The target is an anti-sigma factor antagonist from Nocardioides.

Target sequence: MSIDMNGLTADVSTHGTQTVVALAGEIDLSNHVALRTALNDLIVGGSVDLVLDLTDVTFMDSTGLGAMIGTRRRVHAFQGSLAIVLTNDAILRVFEVTGLDKVFDLYDSRAAALRKPDTNLSQA

Starting nanobody, numbered sequentially along the chain: QVQLVESGGGLVQTGDSLRLSCAASGRTISDYSMGWFRQAPGKERELVAAISSSGRRTYYADFAKGRFTISRDNAKNMLYLRMSSLKPEDTAVYYCAADLRLLSTRTAEDYAYWGQGTQVTVSS

Modelled complex:
């Protein structure tokens, strides 16, 4: 399913129990409300384990971060999850300068984001 | 779960080169961010170098820049650390570590999986 949001597109697909939202283009003031609405509609519709793939996002400002913070809060209220895939250094820097790289679960590939962590983390 | 085993440590002289290896089993490392840490007696474990799952992003501690090279071979399920121009200060136990997340912070607390370590001793 594809959604067009004024310079930003979202391609929505499923992988097991997770919903992948592949974003392409720019996330800014002109489309952040539409993005928030689209993500909220997915969550209300039952898609509470989300993977946001930002690989093809070329620009993101603080309104994009705000949309992601709101989405994280909402999936957590439904006991779901949010994973973010990004490979673009400029986009990663947006998370880093705000310290939000420590808040979100970031991945550098979709495959990594779709894997669940092992439960045994002990070291001798 | 991923299991990590380091090798290639030993006793060397100042100025020597040494290549450490980390063999992974249980899971392919292709989805994991990985790093090398070291711990000298009486000191905390510190980052030496880190590499993203794809190999596109690398990070080095200041003391390692220009002397050490991290690399990975996902087909062989191996992580490497090539160390050159070794100094007595490099004497430590060296550990391999892995995590599914893209880790922009590089502290030991961020990594889920650890090897048992390999001793490197550099004499004058």
């Amino acid at each position: 399913m594809s959604i067009d949001m004024n310079g930003l597109t979202a391609d929505v697909s499923t992988h097991g129990t997770q919903t992948v939202v592949a974003l392409a283009g720019e996330i800014d003031l002109s489309n952040h409300v539409a993005l928030r609405t689209a993500l909220n509609d997915l969550i209300v519709g039952g898609s509470v384990d989300l993977v946001l793939d930002l690989t093809d996002v070329t620009f993101m400002d603080s309104t994009g971060l705000g949309a992601m913070i709101g989405t994280r809060r909402r999936v957590h209220a439904f006991q779901g999850s949010l994973a973010i895939v990004l490979t673009n250094d400029a986009i990663l820097r947006v998370f880093e300068v705000t310290g939000l790289d420590k808040v979100f679960d970031l991945y550098d590939s979709r495959a990594a984001a779709l894997r669940k962590p092992d439960t045994n983390l002990s070291q001798a | 779960q991923v299991q990590l085993v380091e090798s290639g440590g030993g006793l060397v002289q100042t100025g020597d080169s040494l290549r450490l290896s980390c063999a992974a089993s249980g899971r392919t490392i292709s989805d994991y961010s990985m790093g090398w840490f070291r711990q000298a007696p009486g000191k905390e474990r510190e980052l030496v170098a880190a590499i993203s799952s794809s190999g596109r992003r690398t990070y080095y501690a200041d003391f390692a820049k220009g002397r050490f090279t991290i690399s990975r071979d996902n087909a062989k399920n191996m992580l490497y650390l090539r160390m050159s121009s070794l100094k007595p200060e490099d004497t430590a136990v060296y550990y391999c570590a892995a995590d599914l997340r893209l880790l922009s912070t590089r502290t030991a607390e961020d990594y889920a999986y650890w090897g048992q370590g390999t001793q490197v001793t550099v004499s004058s």

All structures here are modelled, and every effect on binding is a computed judgment of the interface rather than a measurement.

Q: What does S53Y, in the binder's CDR2, do?

A: Predicted affinity is much lower. Ser53 sits against target Asp108, hydrogen bonding to it through both backbone and side chain. With tyrosine, no reliable binding arrangement emerges, probably because the ring cannot fit so close to the target.

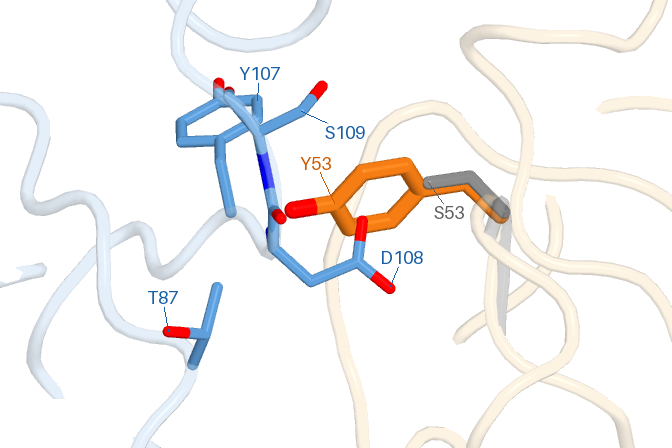
S53Y on the earlier pose near target Tyr107 and Asp108, with the old side chain gray, the new one orange and target residues blue. Throughout, dashed lines are the polar contacts of just the one model drawn; only those that persist from model to model count as bonds in the text.

Q: How does A112S in CDR3 fare?

A: Predicted binding is essentially unchanged, so the working design stays the same. The binder's Ala112 only grazes target Leu121, and serine makes no lasting contact, suggesting that this position contributes little.

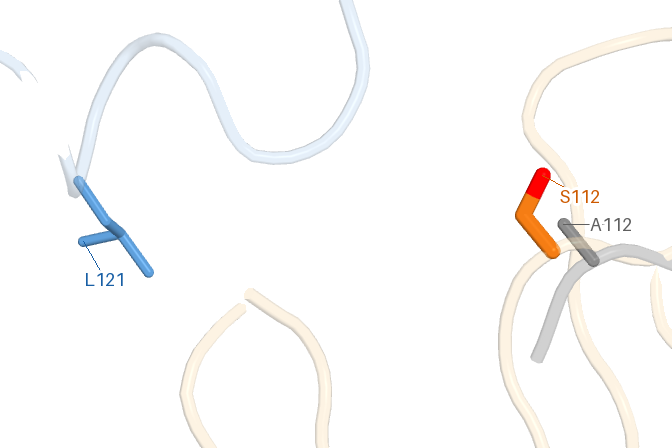
A112S shown with target Leu121.

Q: What happens when D31I, S53G and L102I are made together?

A: The combination is computed to be favorable and becomes the working design. In CDR1, Ile31 gives up aspartate's salt bridge to target Arg115 but still rests against target Ala112, a natural partner for a nonpolar side chain. Gly53 keeps only the backbone hydrogen bond to target Asp108. In CDR3, Ile102 preserves the backbone pairing with target Leu106 and the packing along Leu106 to Asp108, while losing touch with Leu92. This design alone cannot apportion the credit.

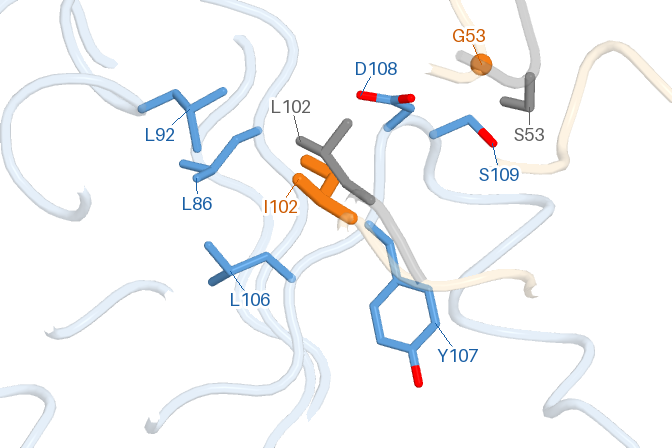
L102I and S53G among target Leu92, Leu106, Tyr107 and Asp108.

Q: What about I31N, G53N and L100I, one in each CDR?

A: This design is predicted to bind far worse and has no trustworthy pose. Beforehand, Ile31 and Leu100 both lie against target Ala112, Leu100 also meets Tyr107, and Gly53 bonds to Asp108. Asparagine may be too polar at 31 or too large at 53, and isoleucine's branching may fit poorly at 100.

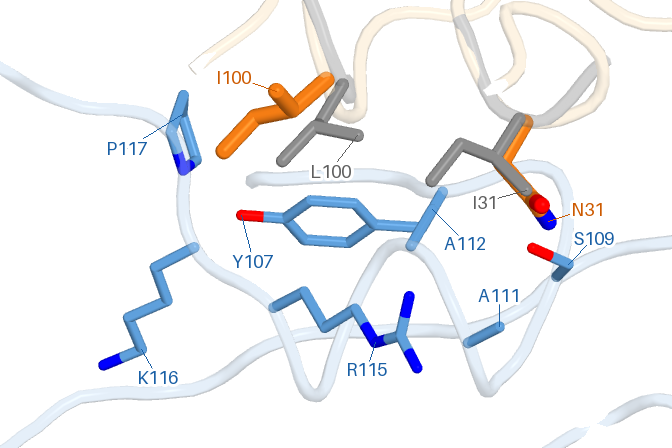
L100I and I31N on the earlier pose, near target Tyr107 and Ala112.

Q: Does S30K in CDR1 make a difference?

A: The computed effect is neutral, and the substitution is not kept. Ser30 has no stable partner, and in a shifted pose the lysine merely brushes target Thr119.

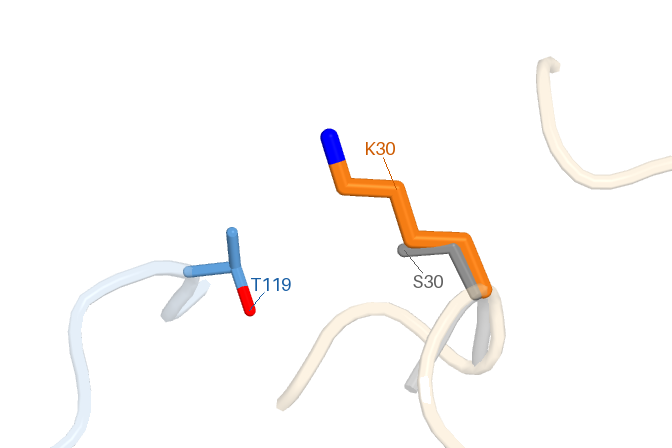
S30K near target Thr119, with the old binder laid onto the new pose.

Q: What follows from R101W in CDR3?

A: It is computed to be strongly unfavorable. Arg101 lies along target Asp105 and Tyr107 and forms a salt bridge with the aspartate. Tryptophan leaves the docking uncertain, perhaps because a broad, rigid ring cannot follow this strand as a flexible chain can.

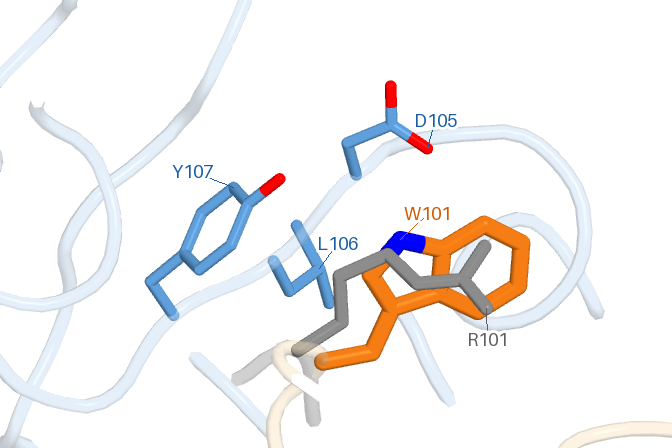
R101W beside target Asp105, Leu106 and Tyr107.

Q: How does the binder respond to G53K?

A: Predicted affinity is far lower, with no dependable pose. Lysine might seem a good partner for target Asp108, but Gly53 already reaches that residue with its backbone. As with tyrosine, the likely problem is lack of room.

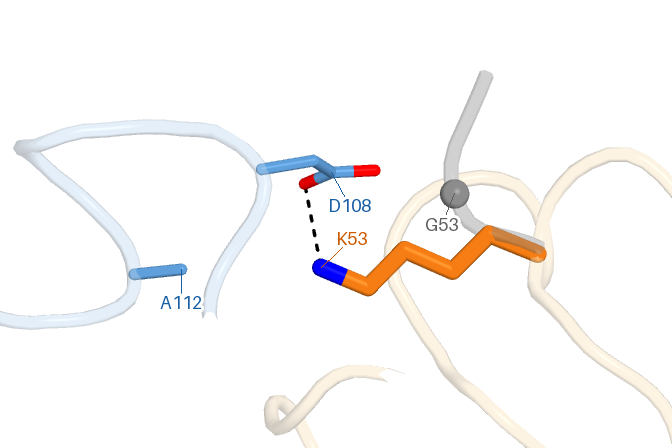
G53K with target Asp108 and Ala112.

Q: What comes of combining S33D in CDR1 with L100A and S104A in CDR3?

A: The design is predicted to bind much worse, and its placement is unresolved. Ser33 has no regular contact, Leu100 leans on target Tyr107 and Ala112, and Ser104 lightly touches target Asp101 and Lys102. Shrinking the leucine could leave a gap, and Asp33 adds negative charge facing an acidic site, but neither effect is isolated.

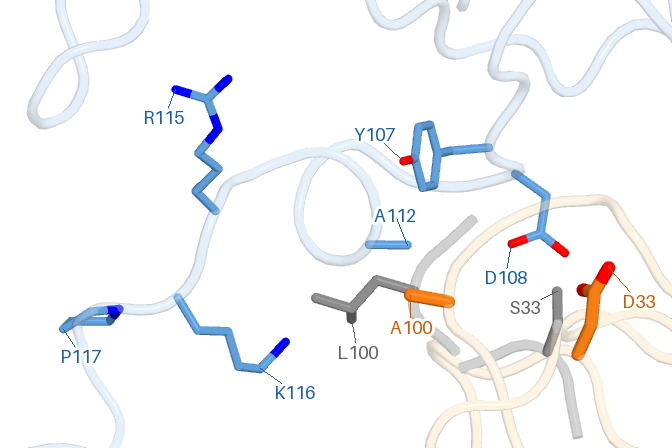
L100A and S33D near target Tyr107, Asp108 and Ala112.

Q: What does T28S in CDR1 bring?

A: Predicted affinity is higher, and Ser28 joins the working design. Neither threonine nor serine holds a consistent contact here. The pose shifts, and binder Arg101 loses its packing and salt bridge with target Asp105, so the contacts do not explain the gain.

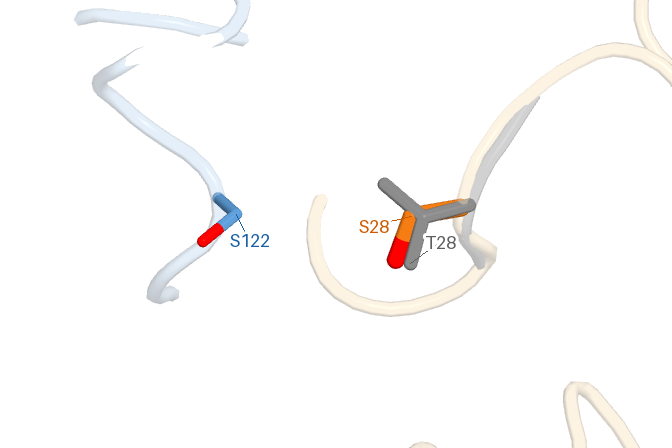
T28S near target Ser122, with the old binder laid onto the new pose.

Q: How do R57W in CDR2 and L100Y and I102L in CDR3 perform together?

A: They are computed to be unfavorable. Trp57 trades arginine's salt bridge with target Asp89 for a hydrogen bond and spreads over Leu86, Thr87, Leu92 and Asp108. Tyr100 keeps target Tyr107 but exchanges Ala112 for Lys116. Leu102 retains the backbone pairing while letting go of target Leu92 and Asp108.

The pose moves and other contacts appear, including a hydrogen bond from binder Ser52 to target Asp108. The new contacts apparently do not make up for the lost charge pair and altered CDR3 fit.

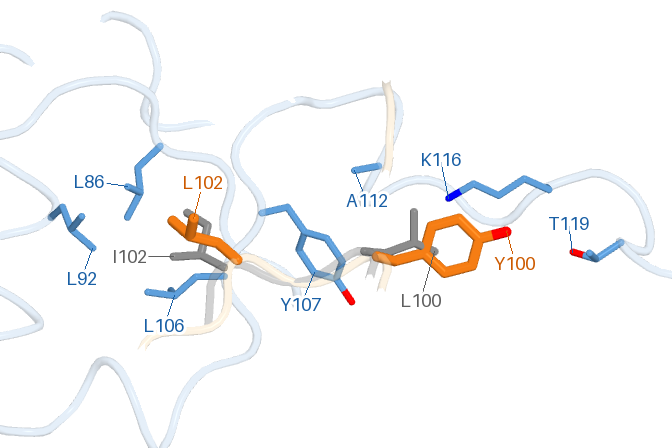
I102L and L100Y among target Leu92, Leu106, Tyr107, Ala112 and Lys116.

Q: And if L100Y accompanies S54F and R56S in CDR2?

A: Predicted affinity is much lower, and no convincing complex forms. In the working design, Ser54 skims target Asp108, Arg56 skims Thr87 and Asp89, and Leu100 contacts Tyr107 and Ala112. Tyr100 allowed a pose in the previous design, so added bulk or lost charge in CDR2 may contribute.

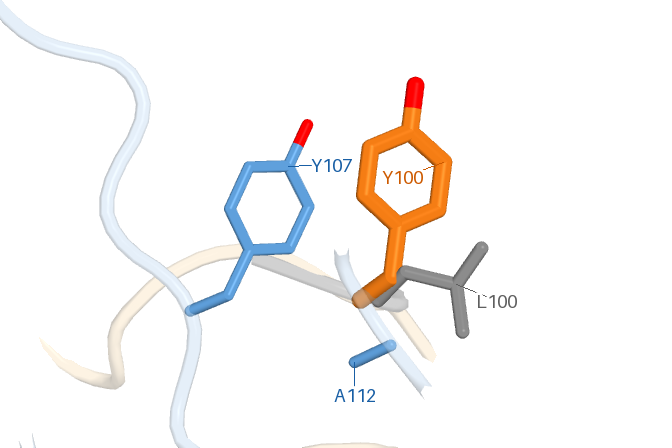
L100Y on the earlier pose, beside target Tyr107 and Ala112.

Q: What is the effect of R27I in CDR1 with L100M and R101S in CDR3?

A: The set is computed to be very unfavorable, with no clear pose. Arg27 had rested on target Pro117, Leu100 on Tyr107 and Ala112, and Arg101 on Tyr107. Serine is probably too short to cover that ring, though losing two positive charges or reshaping position 100 could also matter.

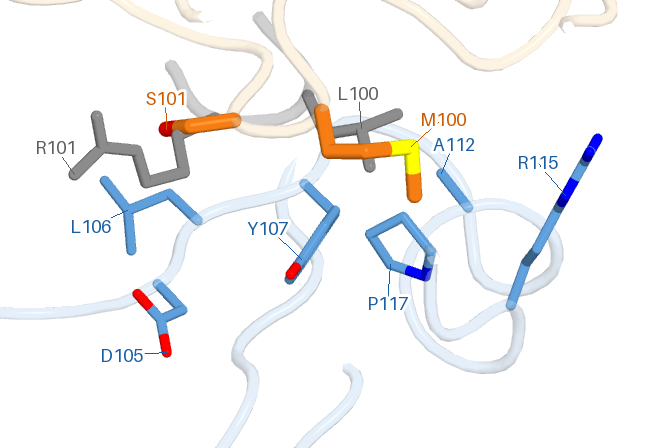
L100M and R101S near target Asp105, Tyr107 and Ala112.

Q: Where do R27K, I31F and R56K lead?

A: The design is predicted to bind far worse. In a shifted pose, Lys27 leaves target Pro117 for a salt bridge with Asp118, Phe31 extends from target Ala112 to Ala111 and Arg115, and Lys56 loses arginine's faint contacts with target Thr87 and Asp89. Binder Arg101 regains its salt bridge to target Asp105, and binder Thr105 meets target Lys102. These contacts do not account for so large a drop, although the bulky phenylalanine may displace the binder.

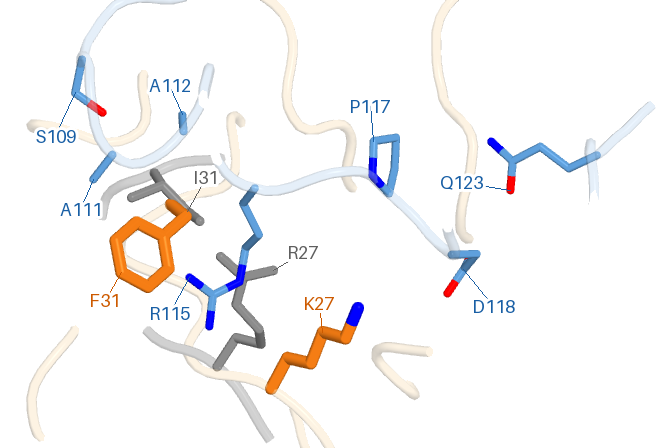
I31F and R27K near target Ala111, Ala112, Arg115, Pro117 and Asp118.

Q: What if I31D restores the original aspartate?

A: Predicted affinity is lower. Asp31 still touches target Ala112 and adds a hydrogen bond to Ser109 and a salt bridge to Arg115. However, the pose shifts, bringing binder Leu100 against Arg115 and binder Arg27 close to that like charge. Repulsion and the cost of stripping water from aspartate may outweigh the new bonds. This single substitution supports Ile31 as part of the earlier three-way gain.

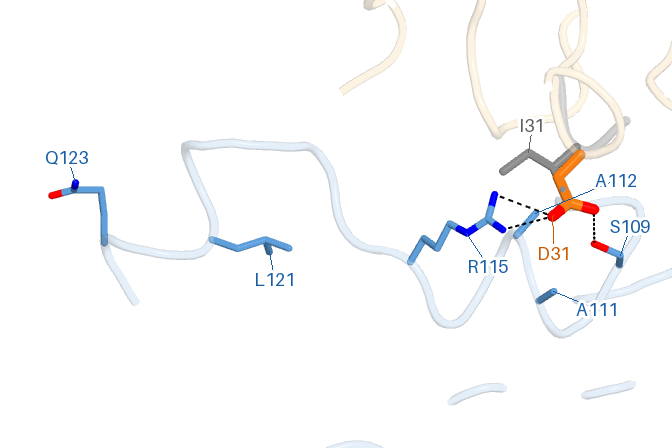
I31D with target Ser109, Ala112 and Arg115.

Q: How does S30L turn out?

A: It is computed to be unfavorable. Ser30 now just reaches target Ser122, whereas leucine finds no regular partner. Losing so faint a contact explains little, though an exposed nonpolar side chain may carry a cost.

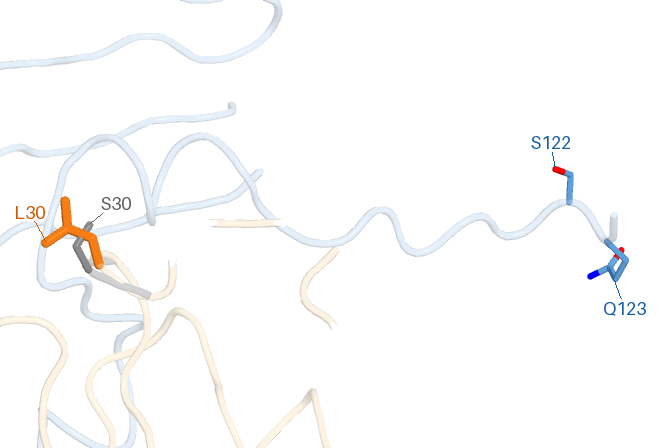
S30L near target Ser122 and Gln123.

Q: What do G53N, L100I and S104D do as a group?

A: The binder is predicted to bind much worse and cannot be placed reliably. The substitutions alter Gly53 at target Asp108, Leu100 at target Tyr107 and Ala112, and Ser104 at target Asp101, where a second aspartate could be repelled. G53N and L100I also shared an earlier large loss, which casts suspicion on them without separating them.

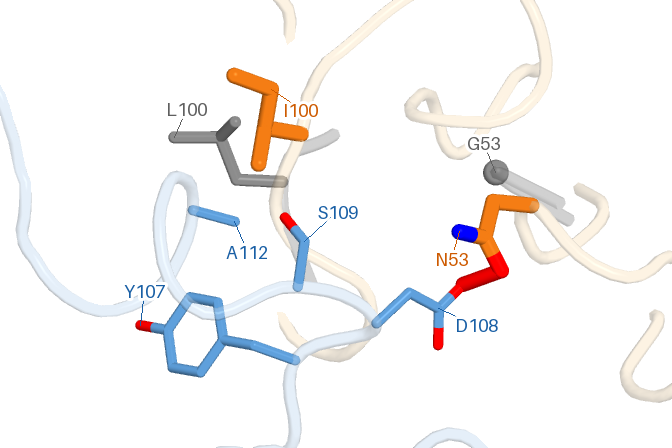
L100I and G53N near target Tyr107, Asp108 and Ala112.

Q: What changes with R101K?

A: Predicted affinity is about level, and the working design keeps arginine. Lysine maintains the contact with target Tyr107 and also reaches Asp105. Given the tryptophan result, a long, flexible, positive side chain appears to suit this position.

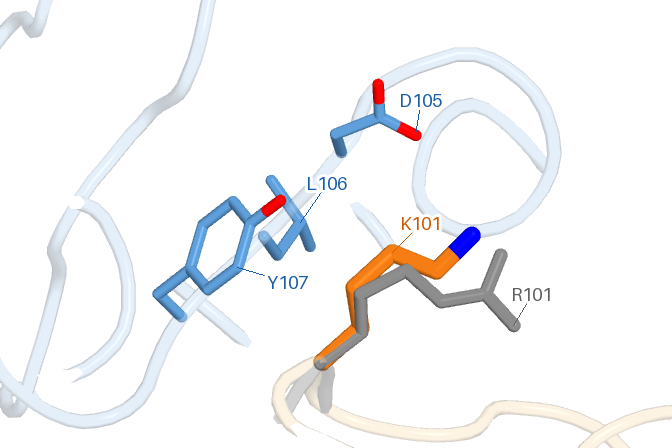
R101K beside target Asp105 and Tyr107.

Q: What does D110E in CDR3 do?

A: The design is predicted to bind better, and Glu110 is carried forward. Neither acidic side chain has a lasting target contact, but binder Ser104 gains a hydrogen bond to the backbone of target Asp101. The longer residue may act indirectly by adjusting the CDR3 loop.

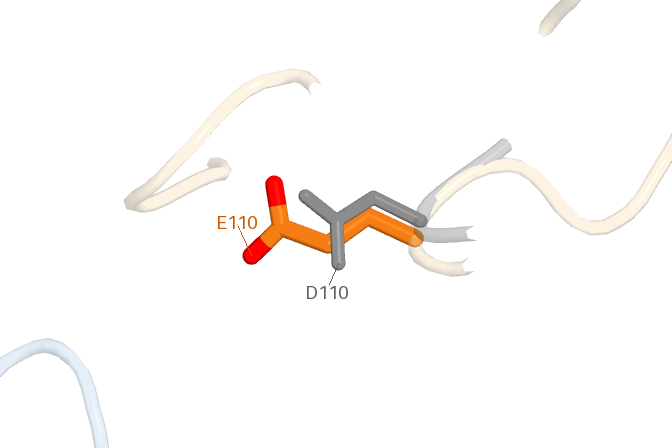
D110E, with no target residue close enough to be drawn.

Q: Which design is best overall?

A: The one carrying T28S, D31I, S53G, L102I and D110E. It is predicted to bind far better than the start, with a confidently modelled interface.

Final sequence: QVQLVESGGGLVQTGDSLRLSCAASGRSISIYSMGWFRQAPGKERELVAAISGSGRRTYYADFAKGRFTISRDNAKNMLYLRMSSLKPEDTAVYYCAADLRILSTRTAEEYAYWGQGTQVTVSS

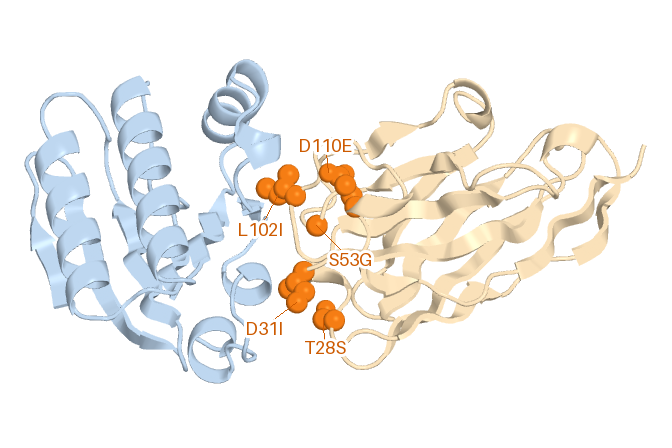
The whole final complex, with the target pale blue, the binder pale orange and side chains that differ from the start as orange spheres.

Q: What does this target want from a binder?

A: The predictions favor a CDR3 that pairs with the target's Leu106 strand. Ile102 supplies that backbone bond and nonpolar packing from target Leu92 to Asp108. Leu100 covers target Tyr107 and Ala112, a flexible arginine or lysine at 101 lies along Tyr107, and a small, polar Ser104 hydrogen bonds to target Asp101.

In CDR2, they favor a tiny residue at 53, letting the backbone reach target Asp108. Arginines at 56 and 57 both pair with target Asp89, and Arg57 also with Asp108. In CDR1, a moderately sized nonpolar residue at 31 suits target Ala111 and Ala112. Ser28 and Glu110 appear to help without steady contacts of their own.

The predictions argue against large side chains at 53, tryptophan at 101, aspartate at 31 and leucine at 30. Every design replacing Leu100, Arg56 or Arg57 also fares worse, though always with other substitutions present. Extra contacts or salt bridges alone are no guarantee of higher predicted affinity.